Nanobody mutations against a bacterial NUDIX hydrolase

A tryptophan, followed in its loop by a proline and an arginine, was the most distinctive residue of this site on a bacterial NUDIX hydrolase. Every structure and binding outcome described here was computed, and none was measured.

Target sequence: MNASAGVLMYRRGEEGIEVLLVHPGGPFWRRKDDGAWSVPKGLIEPGEDPDVAARREFEEEIGTPAAGDLLRLGTVRQSGGKVVEAFALEGDADATGISGGGTVEVEWPRGSGRILSFPEVDRAAWLTLPQARVKMLASQRPFLDRLEAHLRA

Starting nanobody: QVQLVESGGGLVQAGGSLRLSCAASGFTYDNYLIGWYRQAPGKQRELVAAIYTDGTTLYADFVEGRFTISRGNAKNTVYLQMNSLSVEDTAVYYCATLYMLSPDDYYEYWGQGTQVTVSS

Co-folded model of the target and the binder:
């Protein structure tokens, strides 16, 4: 079972709450904007706690440490049985440059040894909650509802 | 359900041309790589050419310049125009897709293949 963890960083901006999301790189996604964005996330390593993985992956992708108290937003399930757990963090980061991240590798065809390789992230942006609901992967949109519910309480 | 149906294979003399077609259906999302692979007797299956939904193309080194992959106006058809064929191009040609639901979540689908035979 592949499980990933990520940080949904939020801040209070001029037009309300904003969240920091990332856009996948490569030719599959280059012309896809709506429904393509996600929390900064990555695979949880064996023996690693999800919140530790989330902070590590956030720093790798965004270049800014995810320091501070995390609020658990729980999990969502993507197709193929993959699980993503997210943690909310109030903070700020420069989204205008990607300082880190790696590549996504896909074996195609399976068993062939041929590897297709793409940049994992090609850009990041601060988005208001209404903007994020349009741009974010549908399977991850519950994270926005959960964040908003926690902030209202 | 994704379905891929190839056509256009056959026997051709060296130096000749063929145009392969792949009729593709059943995609729910538009994030895919679709194209052509081939397998000669006793050899491993290898990429020939592919095209992403954004029009970006990928060609194997051995076919650049002789083959052209393209999409039909109806979006459901992908073509491989094969020119200057040689005996070494003899193989079963498969239409195949890598279909991405998210950056780390994908499926692959294959057609049944169409035979291309190049005679000397």
């Amino acid at each position: 079972m592949n499980a990933s963890a990520g940080v949904l960083m939020y801040r209070r901006g001029e037009e309300g709450i904003e969240v920091l999301l990332v856009h996948p790189g490569g030719p599959f996604w280059r012309r896809k904007d709506d429904g393509a964005w996600s929390v900064p996330k990555g695979l949880i390593e064996p023996g690693e706690d999800p919140d530790v993985a989330a902070r590590r992956e956030f720093e790798e992708e965004i270049g800014t440490p995810a320091a501070g108290d995390l609020l658990r937003l729980g999990t969502v399930r993507q197709s193929g049985g993959k699980v993503v757990e997210a943690f909310a963090l109030e903070g700020d980061a420069d989204a205008t440059g990607i300082s880190g991240g790696g590549t996504v590798e896909v074996e195609w065809p399976r068993g062939s040894g041929r590897i297709l390789s793409f940049p994992e992230v090609d850009r990041a942006a601060w988005l208001t909650l209404p903007q994020a609901r349009v741009k974010m992967l549908a399977s991850q949109r519950p994270f926005l509802d959960r964040l908003e519910a926690h902030l209202r309480a | 359900q994704v379905q891929l149906v190839e056509s256009g294979g056959g026997l051709v003399q060296a130096g000749g041309s063929l145009r392969l077609s792949c009729a593709a259906s059943g995609f729910t999302y538009d994030n895919y790589l679709i194209g052509w692979y081939r397998q000669a007797p006793g050899k491993q299956r290898e990429l020939v050419a592919a095209i992403y939904t954004d029009g970006t193309t990928l060609y194997a080194d051995f076919v650049e310049g002789r083959f052209t992959i393209s999409r039909g106006n109806a979006k459901n058809t992908v073509y491989l125009q094969m020119n200057s064929l040689s005996v070494e191009d003899t193989a079963v040609y498969y239409c195949a897709t890598l279909y991405m639901l998210s950056p780390d979540d994908y499926y692959e689908y294959w057609g049944q293949g169409t035979q291309v035979t190049v005679s000397s």

Residues were numbered sequentially along each chain, without an antibody scheme. Each round mutated the baseline, the best design up to that point.

Round 1 made M100F in CDR3. The starting nanobody had no reliable pose, so Met100 had no contacts to assign. The result was a large predicted gain and became the baseline. Phe100 lay against the target's Phe28, Trp29, Leu116 and Phe118, and a rigid ring probably suited this aromatic patch better than a flexible methionine.

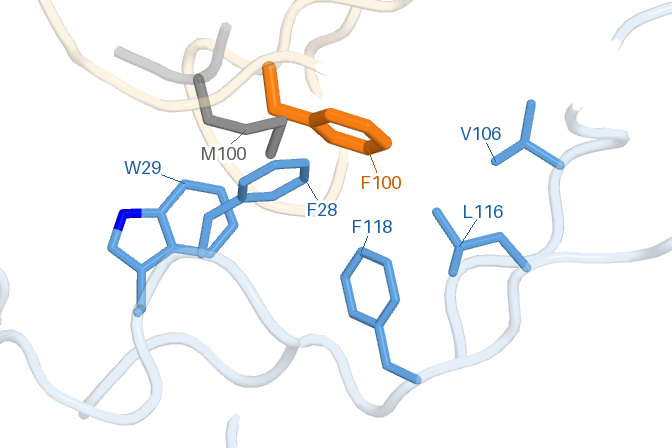
M100F near target Phe28, Trp29 and Phe118, with the old side chain gray, the new orange and target residues blue. Dashes in these pictures mark polar contacts in a single prediction; some don't hold up in repeat predictions, and the text doesn't count them.

Round 2 tried N31S+D105E+E108D. Asn31 had touched target Phe28 and Trp29 and hydrogen-bonded to Lys32, Asp105 had grazed target Lys82, and Glu108 had formed a salt bridge with target Arg110. The variant came out ahead in the prediction, and all three mutations were kept. Ser31 retained only Phe28, Asp108 preserved the bridge, and Glu105 rested against Lys82. Glutamate's longer reach may have helped, though its effect was not isolated.

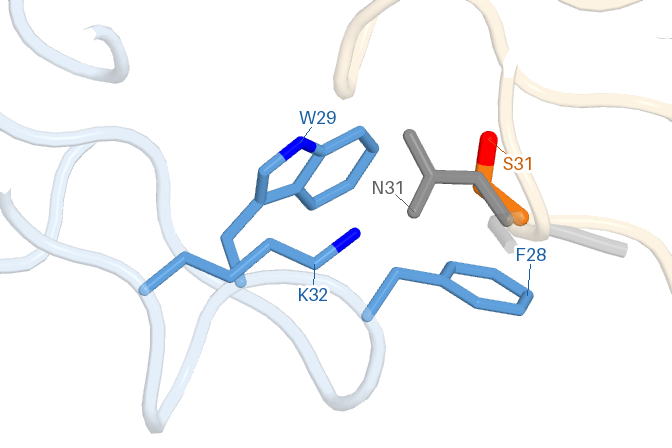
N31S with target Phe28, Trp29 and Lys32.

Round 3 made L58N+P103V. Leu58 in CDR2 had contacted target Pro109 and Arg114, while Pro103 in CDR3 had sat against target Pro24, Trp29, Phe118 and Glu120. The predicted loss was large. No dependable pose remained, so either the polar replacement for leucine or the removal of proline's backbone constraint could have been responsible.

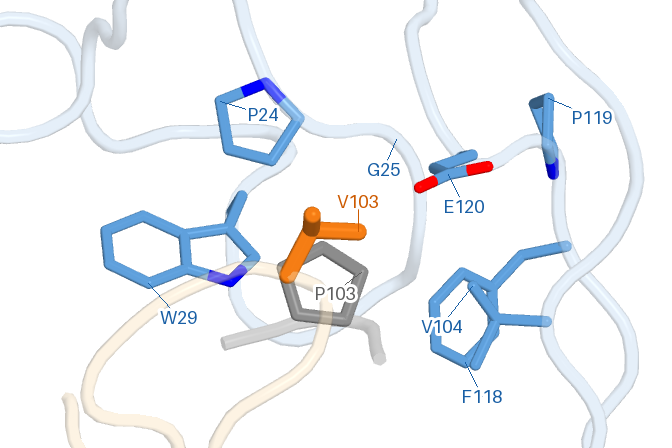
P103V with target Pro24, Trp29, Phe118 and Glu120.

Round 4 combined L33G+I34V+P103L. In CDR1, Leu33 had touched target Phe28 and Trp108, and Ile34 had grazed Trp108; Pro103 sat as before. The design fell far behind in the prediction. Gly33 hardly reached either ring, Val34 stayed marginal, and Leu103 met target Pro24, Val104 and Glu120 but missed Trp29 and Phe118. Binder Asp104 also approached the like-charged Glu120, suggesting that repulsion compounded the lost aromatic packing.

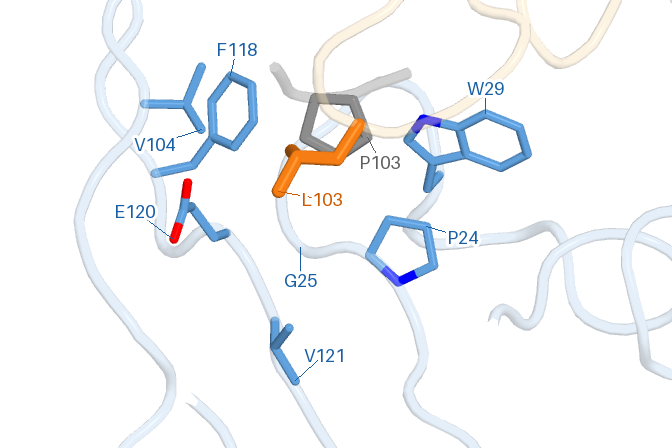
P103L with target Pro24, Trp29, Val104 and Glu120.

Round 5 tested L33W+Y106F, replacing the leucine beside target Phe28 and Trp108 and a CDR3 tyrosine on target Val106. This was predicted to impair binding. Trp33 lay along target Trp108, Pro109 and Arg110, away from Phe28, while Phe106 added target Val104. Binder Phe100 lost target Leu116 and Phe118, so the bulkier indole may have shifted the fit.

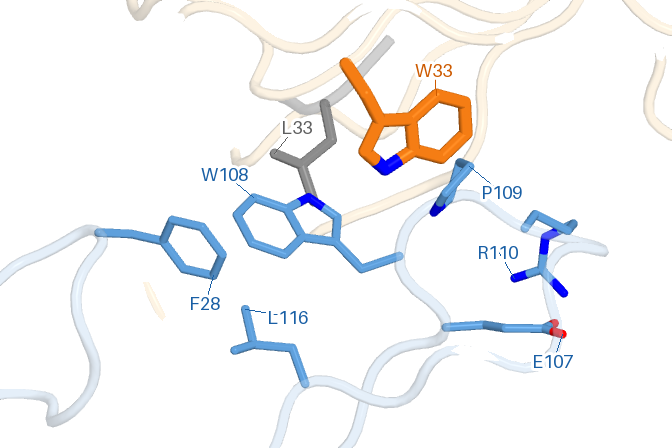
L33W with target Phe28, Trp108, Pro109 and Arg110.

Round 6 introduced S31I+Y107K. Ser31 had touched target Phe28, and Tyr107 had no lasting contact. The pair gave a predicted gain and was carried forward. Neither new side chain steadily engaged the target, so the benefit was probably indirect. Binder Asp104 gained a salt bridge to target Lys41, Tyr29 reached target Phe28, and Pro103 exchanged target Phe118 for Leu137. Meanwhile, binder Asp30 lost its bridge to target Lys32, and Phe100 left target Leu116.

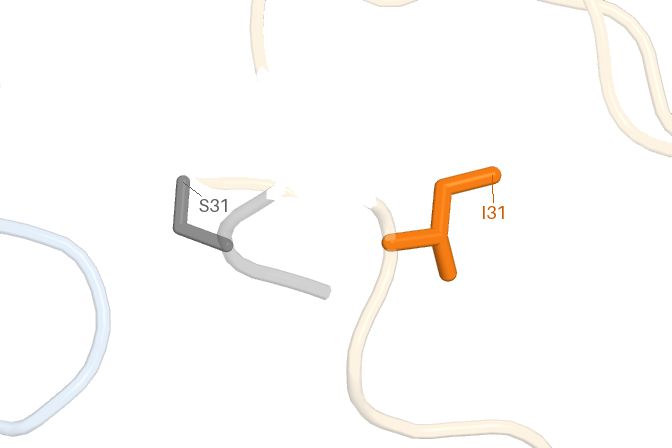
S31I, with the old binder overlaid on the new pose and no target residue near enough to draw.

Round 7 made P103Y alone, where proline now rested on target Pro24, Trp29 and Leu137. A large predicted loss followed. Tyr103 touched target Pro24, Ser38, Lys41, Glu120 and Val121, and hydrogen-bonded to Glu61 and the Lys41 backbone. These additions apparently could not make up for leaving Trp29 and Leu137, or for the loop shape that proline imposed. Binder Glu105 also stopped resting on target Lys82.

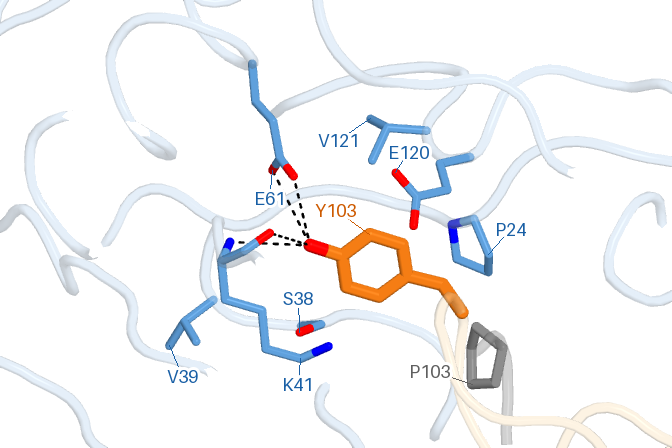
P103Y with target Pro24, Lys41, Glu61 and Glu120.

Round 8 tried L33M+P103A+E105D. Leu33 and Pro103 had the partners last described, and Glu105 had hydrogen-bonded to target Gln78 and the backbone of Gly80, Gly81 and Lys82. The variant came out far behind in the prediction. Met33 added target Leu116, but Ala103 touched only target Pro24 and Glu120, and Asp105 kept only Gln78. Aspartate was plausibly too short to reach that backbone, although the missing proline could also explain the result.

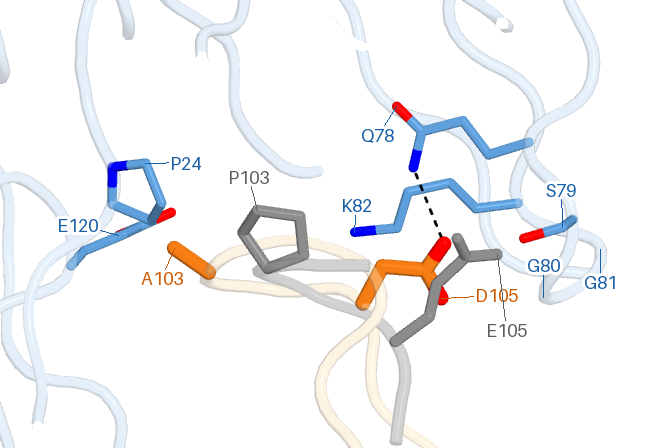
E105D+P103A with target Pro24, Glu120 and Gln78 through Lys82.

Round 9 made F100Y+S102M. Phe100 had contacted target Phe28, Trp29 and Phe118, and Ser102 had brushed target Trp29 and Gln78. The pair was predicted to impair binding greatly. Tyr100 kept the same partners and Met102 pressed against target Gln78 and Leu137, while binder Glu105 lost its bonds to Gln78, Gly81 and Lys82. Methionine may have crowded the glutamate out, but a cost from tyrosine's hydroxyl could not be excluded.

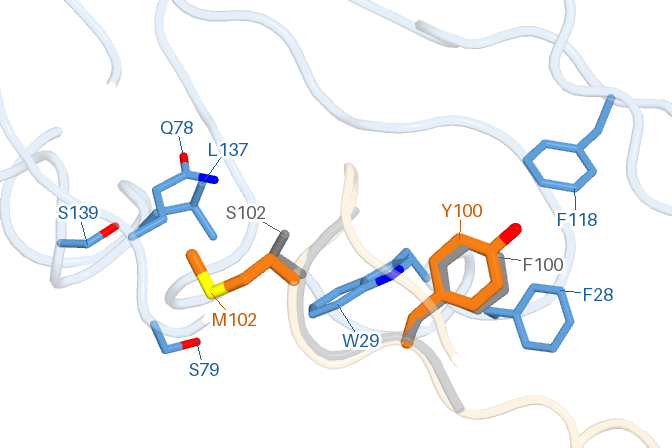
F100Y+S102M with target Phe28, Trp29, Gln78, Phe118 and Leu137.

Round 10 combined I34P+P103A+E105I, altering the light contact with target Trp108, the proline by target Trp29 and the glutamate on the target's glycine-rich turn. The predicted loss was large. Pro34 made no lasting contact, Ala103 kept only target Pro24, and Ile105 only Lys82. Binder Ala50 and Tyr52 also left Trp108. Isoleucine's side chain cannot accept hydrogen bonds, which was probably one of several costs.

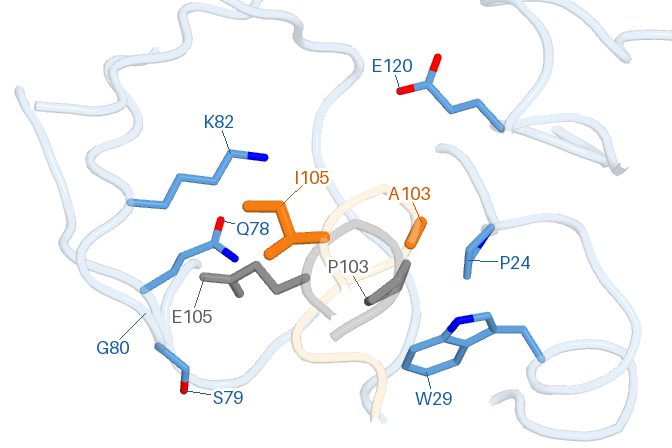
E105I+P103A with target Pro24, Trp29, Gln78 and Lys82.

Round 11 tested Y52I+F100M. Tyr52 in CDR2 had leaned on target Trp108, and Phe100 on the aromatic patch. This design finished far behind in the prediction. Ile52 found no steady partner, and Met100 retained target Phe28 and Trp29 without Phe118. Losing either flat ring could have weakened the packing.

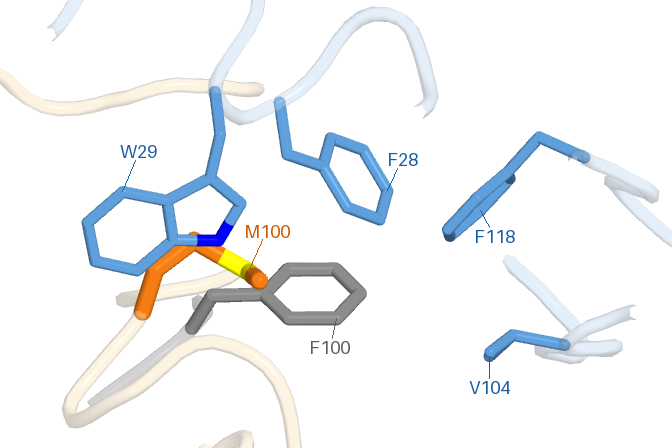
F100M with target Phe28, Trp29, Val104 and Phe118.

Round 12 made F100N alone, replacing the ring that met target Phe28, Trp29 and Phe118. It brought a large predicted loss. Asn100 still touched Phe28 and Trp29, even hydrogen-bonding to the latter, but lost Phe118. A small polar amide seemed a poor substitute for a broad nonpolar surface.

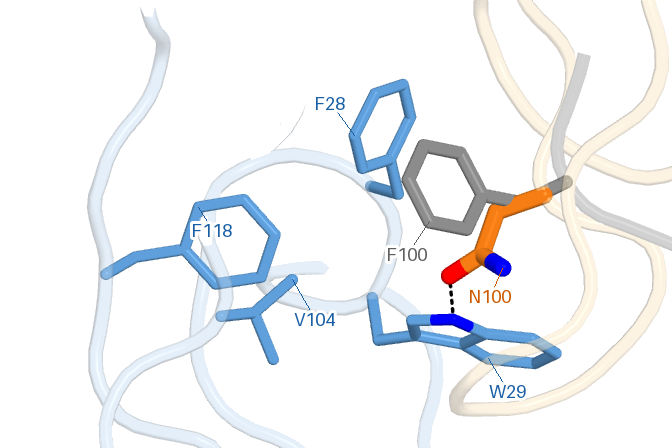
F100N with target Phe28, Trp29, Val104 and Phe118.

Round 13 restored starting residues through F100M+E105D+D108E, at positions contacting the target's aromatic patch, glycine-rich turn and Arg110, respectively. Binding was predicted to be greatly impaired. Met100 kept the aromatic partners, and Glu108 kept the salt bridge while adding target Trp108. Asp105 held target Gln78 and Lys82 but lost the backbone hydrogen bonds, so its shorter reach and the missing ring at position 100 were the likeliest causes.

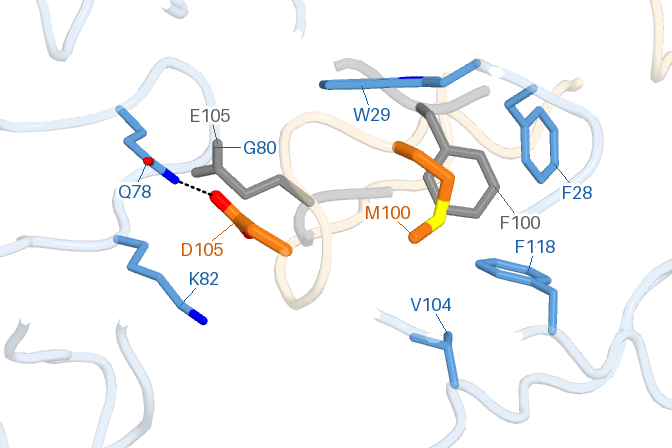
E105D+F100M with target Phe28, Trp29, Gln78, Lys82 and Phe118.

Round 14 tried T56S+L101P. Thr56 in CDR2 had no lasting contact, and Leu101 in CDR3 had skimmed target Ser79 and Gly80. The variant came out about level in the prediction, and the baseline stayed. Ser56 remained unengaged, while Pro101 settled against Ser79 and Gly80, a closer fit that apparently added little.

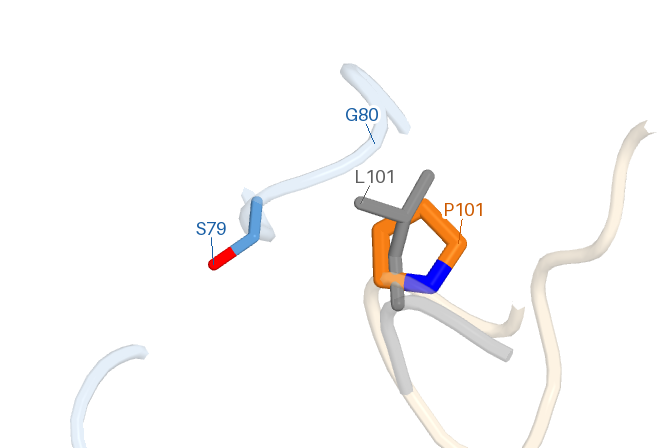
L101P with target Ser79 and Gly80.

Round 15 made E105D+Y106P, changing the glutamate on the target's glycine-rich turn and the tyrosine on target Val106. The outcome was a large predicted loss. Asp105 only brushed target Ser79 and Gly80, and Pro106 had no steady contact. The shorter acid probably gave up useful hydrogen bonds, and proline may also have distorted CDR3.

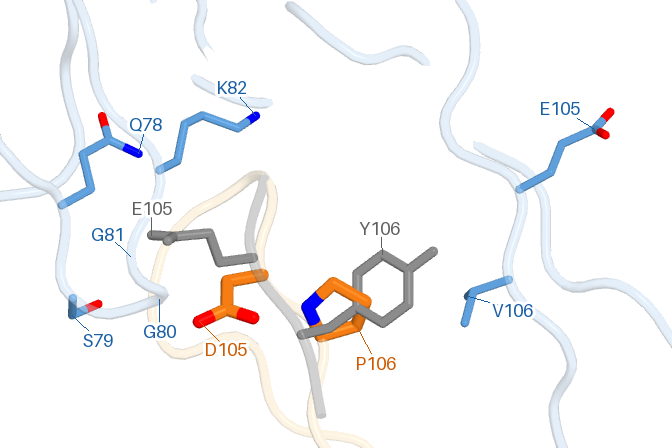
E105D+Y106P with target Gln78 through Lys82 and Val106.

The best design overall came from round 6 and carried N31I+M100F+D105E+Y107K+E108D relative to the start. It came out far ahead of the start in the prediction, with a confidently modelled interface.

Final sequence: QVQLVESGGGLVQAGGSLRLSCAASGFTYDIYLIGWYRQAPGKQRELVAAIYTDGTTLYADFVEGRFTISRGNAKNTVYLQMNSLSVEDTAVYYCATLYFLSPDEYKDYWGQGTQVTVSS

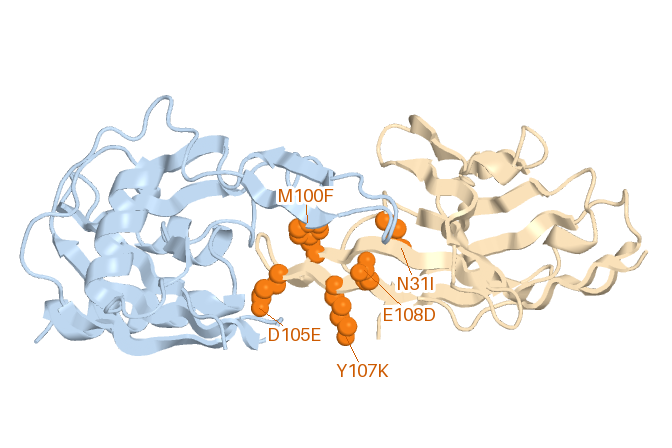
The final complex, with the target pale blue, the binder pale orange and side chains that differ from the start as orange spheres.

The predictions favored a CDR3 with phenylalanine at position 100 against target Phe28, Trp29 and Phe118, and proline at 103 against target Pro24, Trp29 and Leu137. Single mutations supported both preferences. Glutamate at 105, long enough to reach the target backbone from Gly80 to Lys82, was also favored, though always tested alongside other mutations. Binder Asp104 paired with target Lys41 and Lys82, and either acid at binder position 108 paired with target Arg110.

The target's tryptophan loop was covered by nonpolar and aromatic side chains. Binder Leu33, Ala50, Tyr52 and Leu98 surrounded Trp108, binder Leu47 and Leu58 met Pro109, and framework Tyr37 hydrogen-bonded to the Arg110 backbone. The predictions argued against removing the ring at binder position 100 or replacing Pro103 and, less directly, against shortening Glu105, enlarging Ser102 or disturbing the residues around that loop. They favored preserving this fit over trading it for new hydrogen bonds.